Engineer: A histidine sits on a helix of our target, a KEOPS complex subunit from unclassified Candidatus Altiarchaeales.

The target sequence: MKYRAILKTTSHDAESVAKALSVDNVQLDDLRIETRMEGDFIETTVEAENAHTFLNTLDDIIYCQMVAERAVNGGKGK

The starting antibody Fv: VH: DVQLQESGPGLVKPSQSLSLTCSVTGYSITEMFLINWIRQFPGNKLEWMGYIDFEGDTAYNPSLKNRVSITRDTSKNQFFLKLNSVTAEDTARYYCTRGDYRFDYWGQGTLVTVSA VL: DIVMTQSQKFMSTSVGDRVSITCKASQNVYKYLAWYQQKPGQSPKLLIYSASRRNTGVPDRFTGSGSGTDFTLTINNMKSEDLADYFCQQLYQDPVTFGAGTKLELK

The predicted pose of the binder on its target:
């Protein structure tokens, strides 16, 4: 695929956040999203053929992590 | 604040090339993931023409049949559109847009008329 | 190419109404769908991205819904400044394609 990124983020509750993000994982011919956890790190890999899908997907993952963290931490960004 | 502004000749003769400039202020184009060119025909139909990404790689709408090229000059903070072998059907308002993670910045557009 | 169909070219409405504008994709575009507003003499303005997320500064009376092939832009409590053309756009696959637009008019 033409575009690839690895997002490496941290969370107070990485297990719960990684599980929430994994709901949106896909494996298609032109879009791949994969989430894994290692310790306090969450690693999300995005591969896409289309630049616009790639950028929107990266933004969406960051947004979804923010939402998931509020849900597990009571919204304080811990 | 990021601003994009299109400029170029408003009138182009058939069979010639049209050449447009997108001037960017408030942000370095080396930090933009991609810039798109989009045109709007009389009757309001929108057509995506292509983009140039942060590495200088391009993708084009196949409907333009290799007539289009998009380039940039990072020292001038500008993008360029060239459309070859124009006909009256290429008469449209031409826009440049930023597409970092959403298409939230558009130029005001420049009207290009193709007429003898 | 993915064809985006806005079956309603014109819609008559009144101030205060709830208005729903539809957009159908010829194949699955998942949530990679945006909505734009365009007033006469102006550039398109991004309203909604990722099917349902409002862009910065967009009033909350604008909501986007749907995924896959069927999408809706809803305007609650229609205001006179909302009279405009509305376009959907898919960003799932090149070439990026737009709907033909829906024009809101006063009754």
């Amino acid at each position: 695929m033409k575009y690839r990124a690895i997002l490496k983020t941290t969370s107070h509750d990485a297990e719960s956040v990684a599980k929430a993000l994994s709901v949106d994982n896909v494996q298609l011919d032109d879009l791949r999203i994969e989430t894994r956890m290692e310790g306090d790190f969450i690693e999300t890999t995005v591969e896409a053929e289309n630049a616009h899908t790639f950028l929107n997907t990266l933004d969406d993952i960051i947004y979804c992590q923010m939402v998931a963290e509020r849900a597990v931490n009571g919204g304080k960004g811990k | 604040d990021v601003q994009l502004q299109e400029s170029g000749p408003g009138l182009v003769k058939p069979s010639q090339s049209l050449s447009l400039t997108c001037s960017v202020t408030g942000y370095s184009i080396t930090e933009m993931f991609l810039i798109n060119w989009i045109r709007q025909f009389p009757g309001n139909k929108l057509e995506w023409m292509g983009y140039i990404d942060f590495e200088g790689d391009t993708a084009y709408n196949p409907s333009l049949k290799n007539r289009v090229s998009i380039t940039r000059d990072t020292s001038k903070n500008q993008f360029f559109l060239k459309l070859n072998s124009v006909t009256a059907e290429d008469t449209a308002r031409y826009y440049c847009t930023r597409g970092d993670y959403r298409f939230d910045y558009w130029g005001q557009g420049t009207l290009v008329t193709v007429s003898a | 190419d993915i064809v985006m169909t806005q079956s309603q070219k014109f819609m008559s409405t009144s101030v205060g109404d709830r208005v729903s504008i539809t957009c159908k994709a010829s194949q699955n575009v998942y949530k990679y769908l945006a909505w734009y507003q365009q007033k006469p003499g102006q550039s398109p303005k991004l309203l909604i991205y990722s099917a349902s997320r409002r862009n910065t500064g967009v009033p909350d009376r604008f909501t986007g819904s749907g995924s896959g092939t069927d999408f809706t832009l809803t305007i609650n409590n229609m205001k006179s400044e909302d009279l405009a053309d509305y376009f959907c756009q898919q960003l799932y696959q090149d070439p990026v394609t737009f709907g033909a637009g829906t024009k809101l008019e006063l009754k």

Analyst: Structures and outcomes here are all computed, none measured. Numbering is sequential along each chain. HC and LC mark the antibody's heavy and light chains, and unmarked residues belong to the target.

Engineer: What does HC p.Leu34Phe/p.Tyr101Ile do?

Analyst: It ranks worse than the start, which remains the running best. These positions lie in CDR-H1 and CDR-H3, but neither design docks reliably, so contacts offer no explanation.

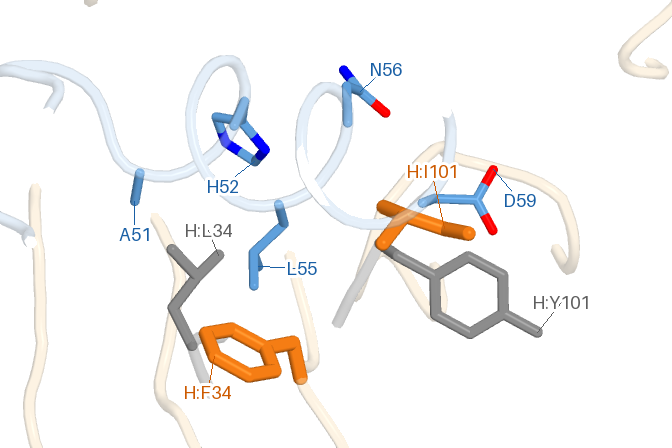
HC p.Leu34Phe/p.Tyr101Ile near His52, Leu55 and Asp59, with old side chains gray, new ones orange and target residues blue. Each close-up shows one of several predicted models, with close polar atoms joined by dashes; only those that persist from model to model count as bonds in the text.

Engineer: And HC p.Leu34Gly/p.Asn36Lys/p.Asp53Asn?

Analyst: Predicted affinity decreases. With these CDR-H1 and CDR-H2 mutations, the antibody's placement stays too uncertain to interpret.

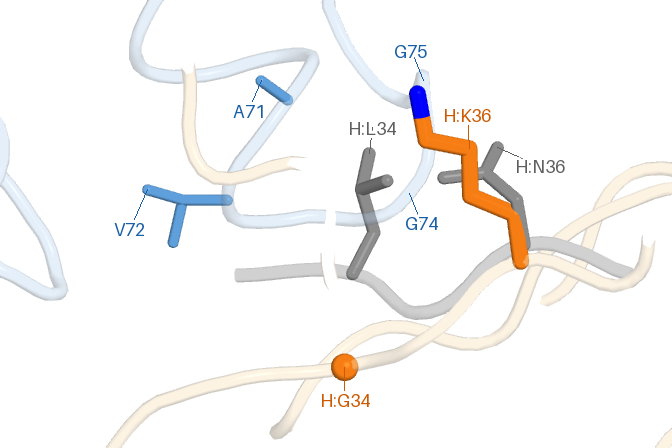
HC p.Leu34Gly/p.Asn36Lys near Ala71 and Val72, with the old binder superimposed on the new pose.

Engineer: What about HC p.Tyr51Met with LC p.Ser50His/p.Arg53Val?

Analyst: That trial also ranks worse. Altering CDR-H2 and CDR-L2 this way yields no dependable pose, so the start stands.

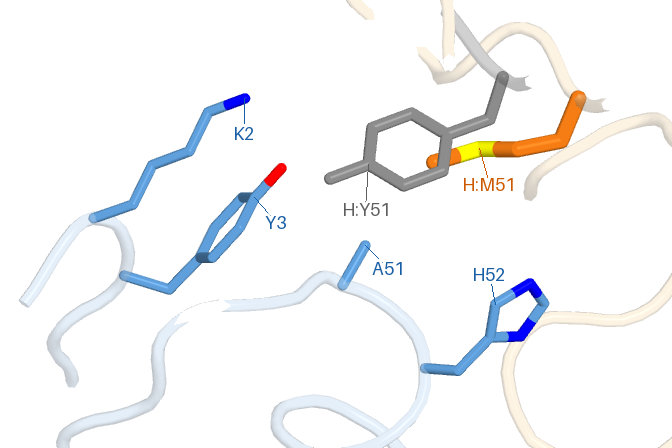
HC p.Tyr51Met beside Tyr3, Ala51 and His52.

Engineer: How does HC p.Phe54Trp/p.Gly99His/p.Asp104Gln fare?

Analyst: It ranks better and becomes the running best, now with a credible pose. In CDR-H2, HC Trp54 rests against Tyr3, Phe54 and Leu55, a patch suited to a broad aromatic ring. In CDR-H3, HC His99 hydrogen-bonds to His52 and Asn56 and contacts Leu55, while HC Gln104 makes no lasting target contact. No single mutation can take the credit.

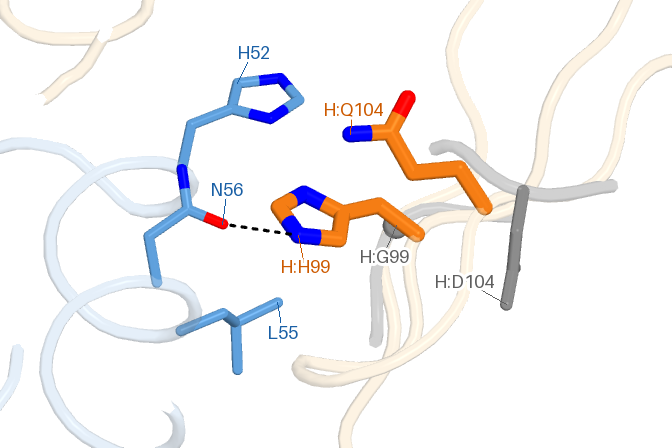
HC p.Gly99His/p.Asp104Gln with His52, Leu55 and Asn56.

Engineer: On that background, LC p.Tyr32Leu/p.Tyr92Glu?

Analyst: Predicted affinity decreases, and the pose becomes uncertain. LC Tyr32 in CDR-L1 normally lies against Leu31, Thr53 and Asn56 and hydrogen-bonds to Thr57, while LC Tyr92 in CDR-L3 hydrogen-bonds to Asp30. Losing those contacts may hurt, as may placing glutamate near that aspartate.

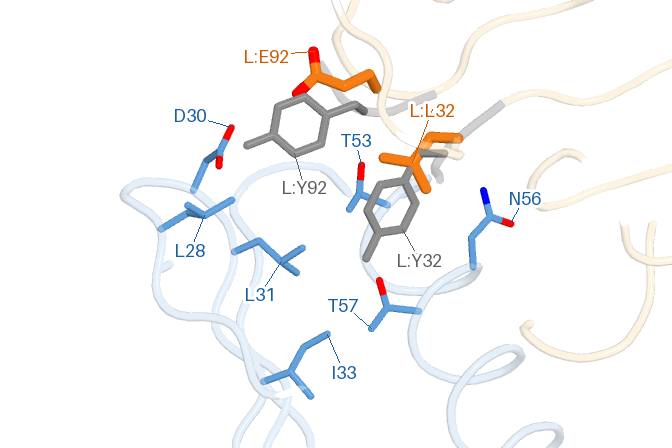
LC p.Tyr32Leu/p.Tyr92Glu among Asp30, Leu31, Thr53 and Thr57.

Engineer: What follows from HC p.Asp53Tyr with LC p.Arg53Lys/p.Tyr92His?

Analyst: The design ranks far worse and no longer docks convincingly. In the running best, HC Asp53 hydrogen-bonds to Tyr3, and LC Arg53 forms salt bridges with Asp59 and Asp60 while leaning on Tyr63. Lysine keeps the charge but may not span those partners, although any of the three mutations could be responsible.

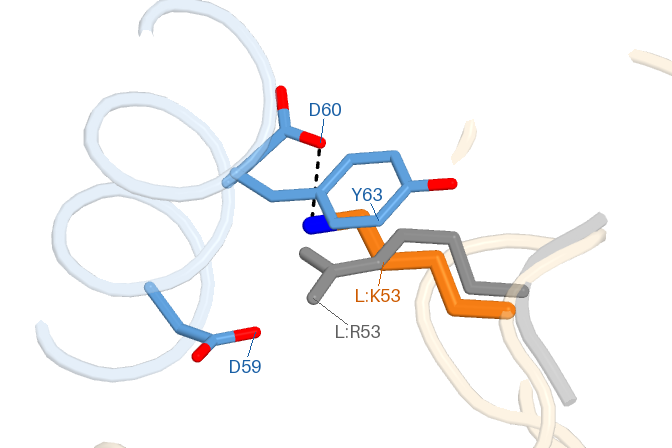
LC p.Arg53Lys near Asp59, Asp60 and Tyr63.

Engineer: And HC p.Met32Ile/p.His99Leu?

Analyst: Predicted affinity is about unchanged, so neither is kept. HC position 32 only grazes the target either way. HC Leu99 still contacts His52 but cannot make histidine's hydrogen bonds, suggesting those are dispensable here.

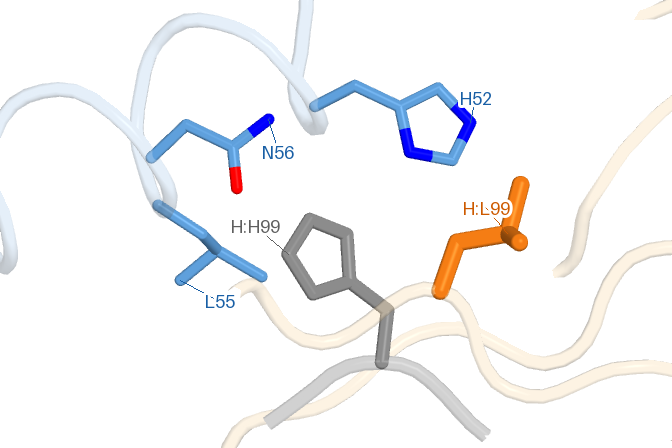
HC p.His99Leu beside His52, Leu55 and Asn56.

Engineer: What does HC p.Trp54Tyr/p.Tyr101Arg give?

Analyst: It ranks about level, and the running best stays. HC Tyr54 retains Tyr3 but loses Phe54 and Leu55, and HC Arg101 retains Asp59 but loses Leu55 and Ile62. A new contact between HC Phe103 and His52 may partly compensate.

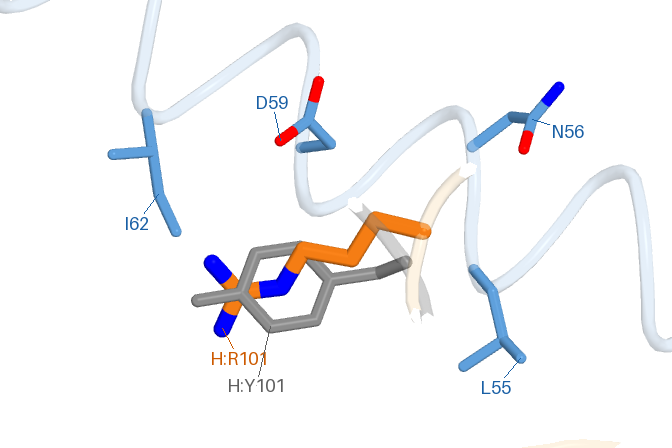
HC p.Tyr101Arg near Leu55, Asp59 and Ile62.

Engineer: How about HC p.Tyr101Ile with LC p.Tyr49Asp?

Analyst: Predicted affinity increases, and both carry forward. HC Ile101 exchanges Leu55 and Ile62 for Leu58 while staying against Asp59, so a compact hydrophobic group may fit well there. Yet LC Asp49, in the framework, puts a negative charge near Asp59, and LC Arg53 loses its bridge to Asp60. The contacts do not fully explain the gain.

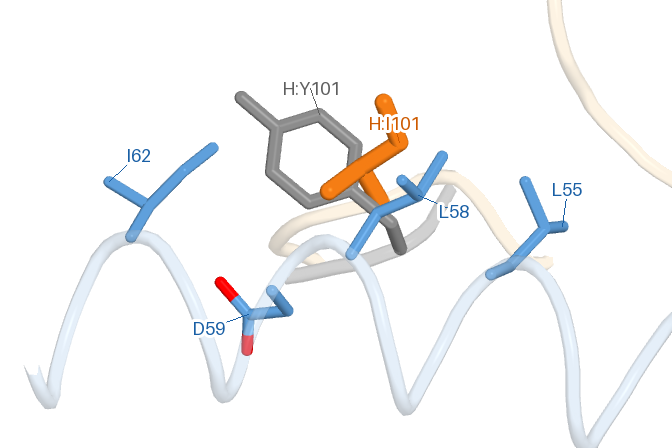
HC p.Tyr101Ile among Leu55, Leu58, Asp59 and Ile62.

Engineer: And HC p.Leu34Phe with LC p.Tyr92Phe?

Analyst: This ranks far better and is the new running best. HC Phe34 meets Ala51, His52 and Leu55 as leucine does, but with a larger surface. Lacking the hydroxyl, LC Phe92 gives up the Asp30 hydrogen bond and settles against Leu28 and Leu31, keeping its backbone bond to Thr53. Elsewhere, HC Trp48 reaches His52 and LC Lys31 pairs with Asp24, though HC His99 loses its Asn56 bond. Better nonpolar packing is a plausible cause, but the two mutations cannot be separated.

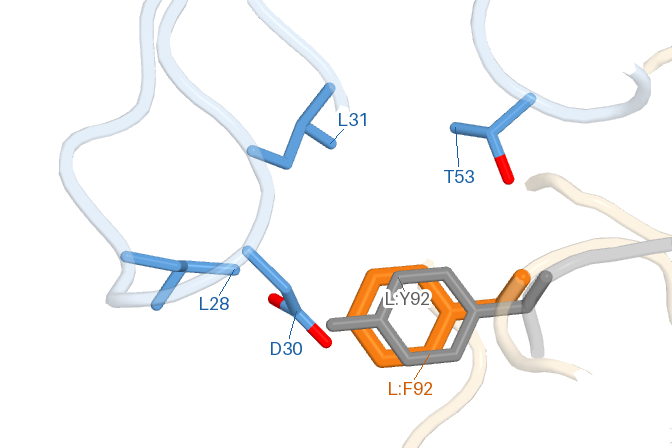
LC p.Tyr92Phe with Leu28, Asp30, Leu31 and Thr53.

Engineer: What happens with HC p.Asp100Gly and LC p.Leu91Phe?

Analyst: The pair ranks worse. HC Gly100 skims Leu55 just as aspartate does, and LC Phe91 preserves leucine's contacts with His52, Thr53 and Asn56, so the contacts leave the loss unexplained.

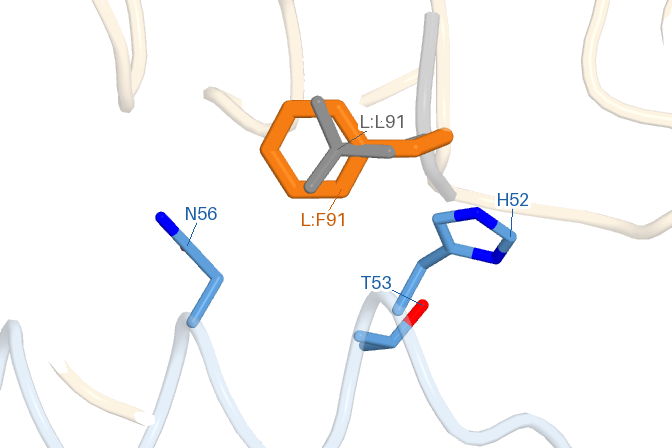
LC p.Leu91Phe beside His52, Thr53 and Asn56.

Engineer: And HC p.Arg102Trp with LC p.Tyr30Phe?

Analyst: Predicted affinity decreases. In CDR-H3, HC Trp102 touches Ile62 but forfeits arginine's salt bridge to Asp59, while LC Phe30 stays on Leu28. The missing charge pair seems the likelier cause.

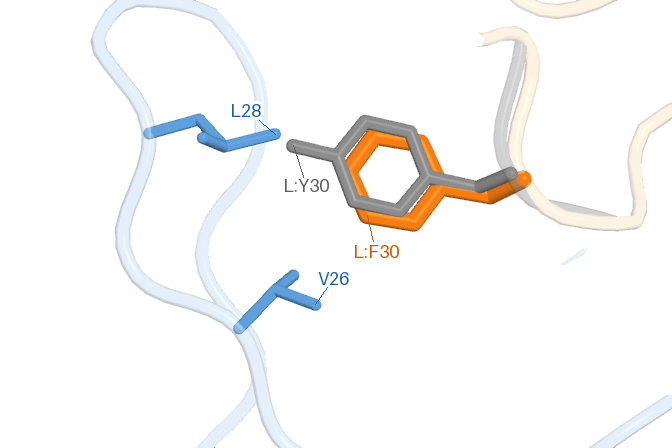
LC p.Tyr30Phe near Val26 and Leu28.

Engineer: Where does LC p.Asp49Gly/p.Phe92His land?

Analyst: It ranks worse. Glycine removes the like charge near Asp59, but the more polar LC His92 loses Leu28 and Leu31, and the bridge from LC Lys31 to Asp24 disappears. Those losses may outweigh any relief from repulsion.

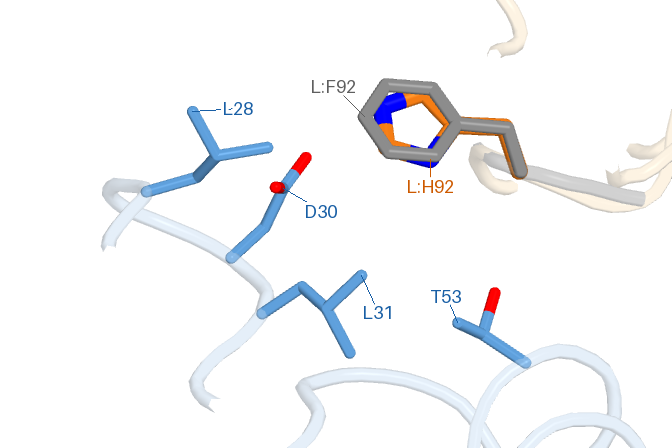
LC p.Phe92His with Leu28, Asp30, Leu31 and Thr53.

Engineer: What of HC p.Arg102Gly with LC p.Tyr30Trp?

Analyst: Predicted affinity decreases sharply. LC Trp30 still meets Leu28, but HC Gly102 offers only a backbone hydrogen bond to Asn56 in place of the Asp59 salt bridge. CDR-H2 also loses some packing against Lys2 and Tyr3. New hydrogen bonds to Tyr3 and His52 apparently cannot make up the difference.

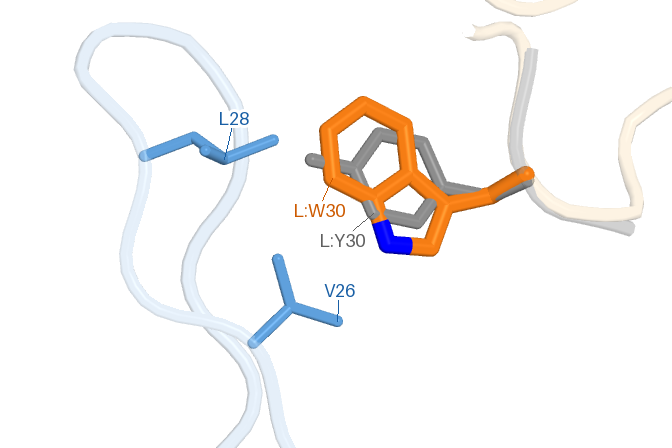
LC p.Tyr30Trp near Val26 and Leu28.

Engineer: And HC p.Asp57Ser/p.His99Phe with LC p.Leu91Ile?

Analyst: That combination ranks far worse. HC Ser57 in CDR-H2 loses aspartate's salt bridge to Lys2, and HC Ile101 loses Leu58. HC Phe99 adds packing against His52 and Leu55, and LC Ile91 keeps leucine's partners. The broken bridge is a suspect, though the trial does not isolate it.

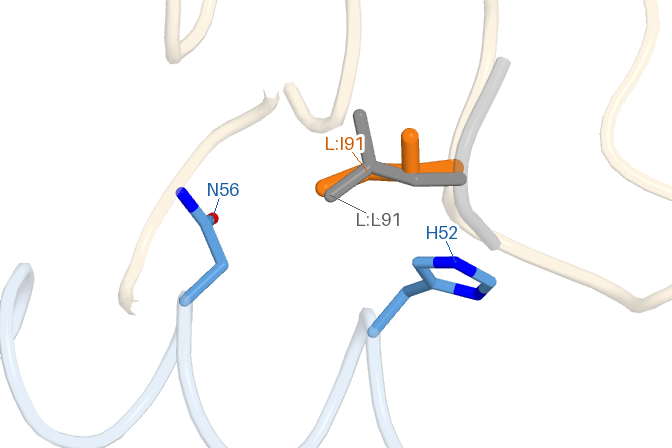
LC p.Leu91Ile beside His52 and Asn56.

Engineer: How does HC p.Asp57Trp with LC p.Tyr30Val/p.Ser50Lys compare?

Analyst: Predicted affinity decreases. HC Trp57 touches Lys2 without pairing with its charge, and the smaller LC Val30 scarcely reaches Leu28. LC Lys50 trades a hydrogen bond to Asn56 for a bridge to Asp59, while LC Lys31 loses Asp24. The added charge pair seems insufficient to cover the losses.

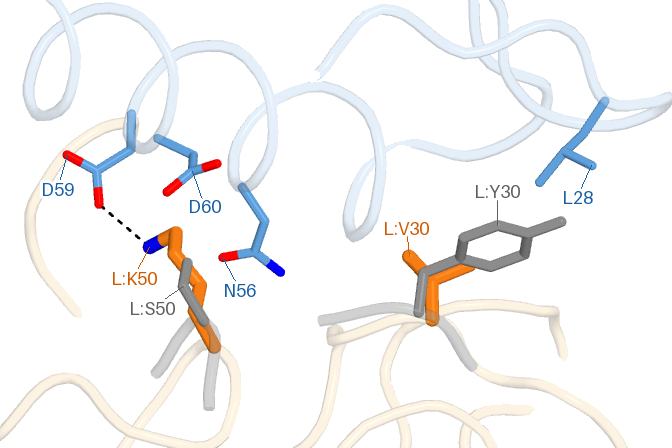
LC p.Tyr30Val/p.Ser50Lys with Leu28, Asn56, Asp59 and Asp60.

Engineer: And HC p.Arg102Tyr with LC p.Tyr30Phe/p.Leu91Met?

Analyst: It ranks far worse. HC Tyr102 contacts Asn56 instead of bridging to Asp59, LC Met91 loses Asn56, and LC Phe30 keeps Leu28. Every replacement of HC Arg102 accompanies a decline, which suggests its charge matters, though each also comes with a mutation of LC Tyr30.

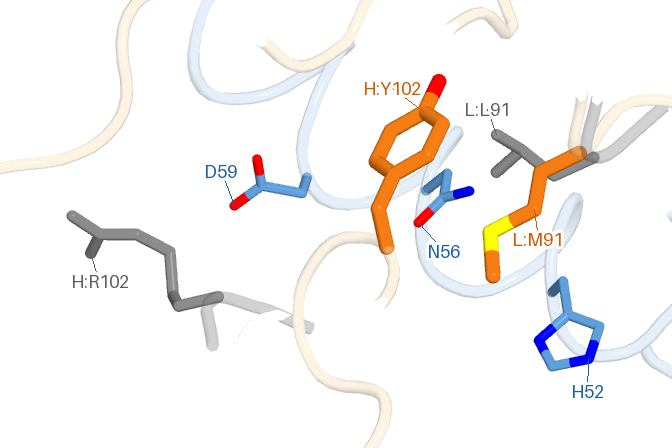
HC p.Arg102Tyr and LC p.Leu91Met near His52, Asn56 and Asp59.

Engineer: Which design is best overall?

Analyst: The one carrying HC p.Leu34Phe/p.Phe54Trp/p.Gly99His/p.Tyr101Ile/p.Asp104Gln and LC p.Tyr49Asp/p.Tyr92Phe. It ranks far better than the start, with a confidently predicted interface. It includes both mutations from the first, losing trial, so their value appears to depend on the surrounding sequence.

Its sequence: VH: DVQLQESGPGLVKPSQSLSLTCSVTGYSITEMFFINWIRQFPGNKLEWMGYIDWEGDTAYNPSLKNRVSITRDTSKNQFFLKLNSVTAEDTARYYCTRHDIRFQYWGQGTLVTVSA VL: DIVMTQSQKFMSTSVGDRVSITCKASQNVYKYLAWYQQKPGQSPKLLIDSASRRNTGVPDRFTGSGSGTDFTLTINNMKSEDLADYFCQQLFQDPVTFGAGTKLELK

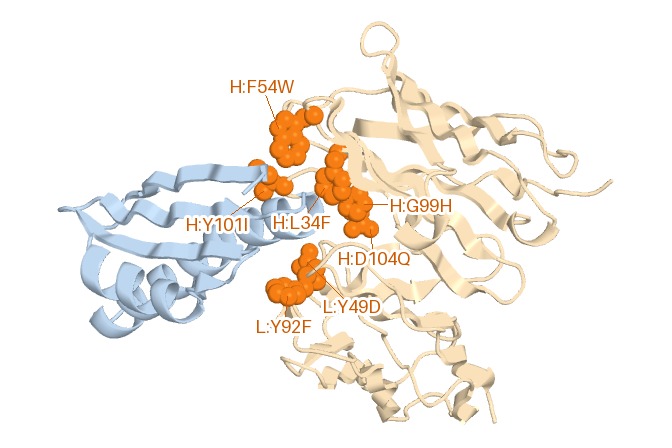
The whole final complex, with the target pale blue, the binder pale orange and side chains differing from the start as orange spheres.

Engineer: So what does this target want from a binder?

Analyst: The predictions favor a largely hydrophobic enclosure for His52, built from HC Phe34, HC Trp48, HC Tyr51, LC Leu91 and LC Val96, with a hydrogen bond from HC Asn36. Aromatic rings cover the neighboring surfaces: HC Trp54 on Tyr3, Phe54 and Leu55, and LC Tyr30, LC Tyr32 and LC Phe92 across Leu28 and Leu31. HC Ile101 supplies an aliphatic partner for Leu58.

Around that core they favor complementary charges: HC Glu55 and HC Asp57 for Lys2, HC Arg102 and LC Arg53 for Asp59, and LC Lys31 for Asp24 and Asp60. Because mutations come in groups, the cautions are inferences, but the predictions disfavor trading salt bridges for neutral side chains, putting histidine or glutamate at LC position 92, and replacing LC Leu91, even with another hydrophobic residue.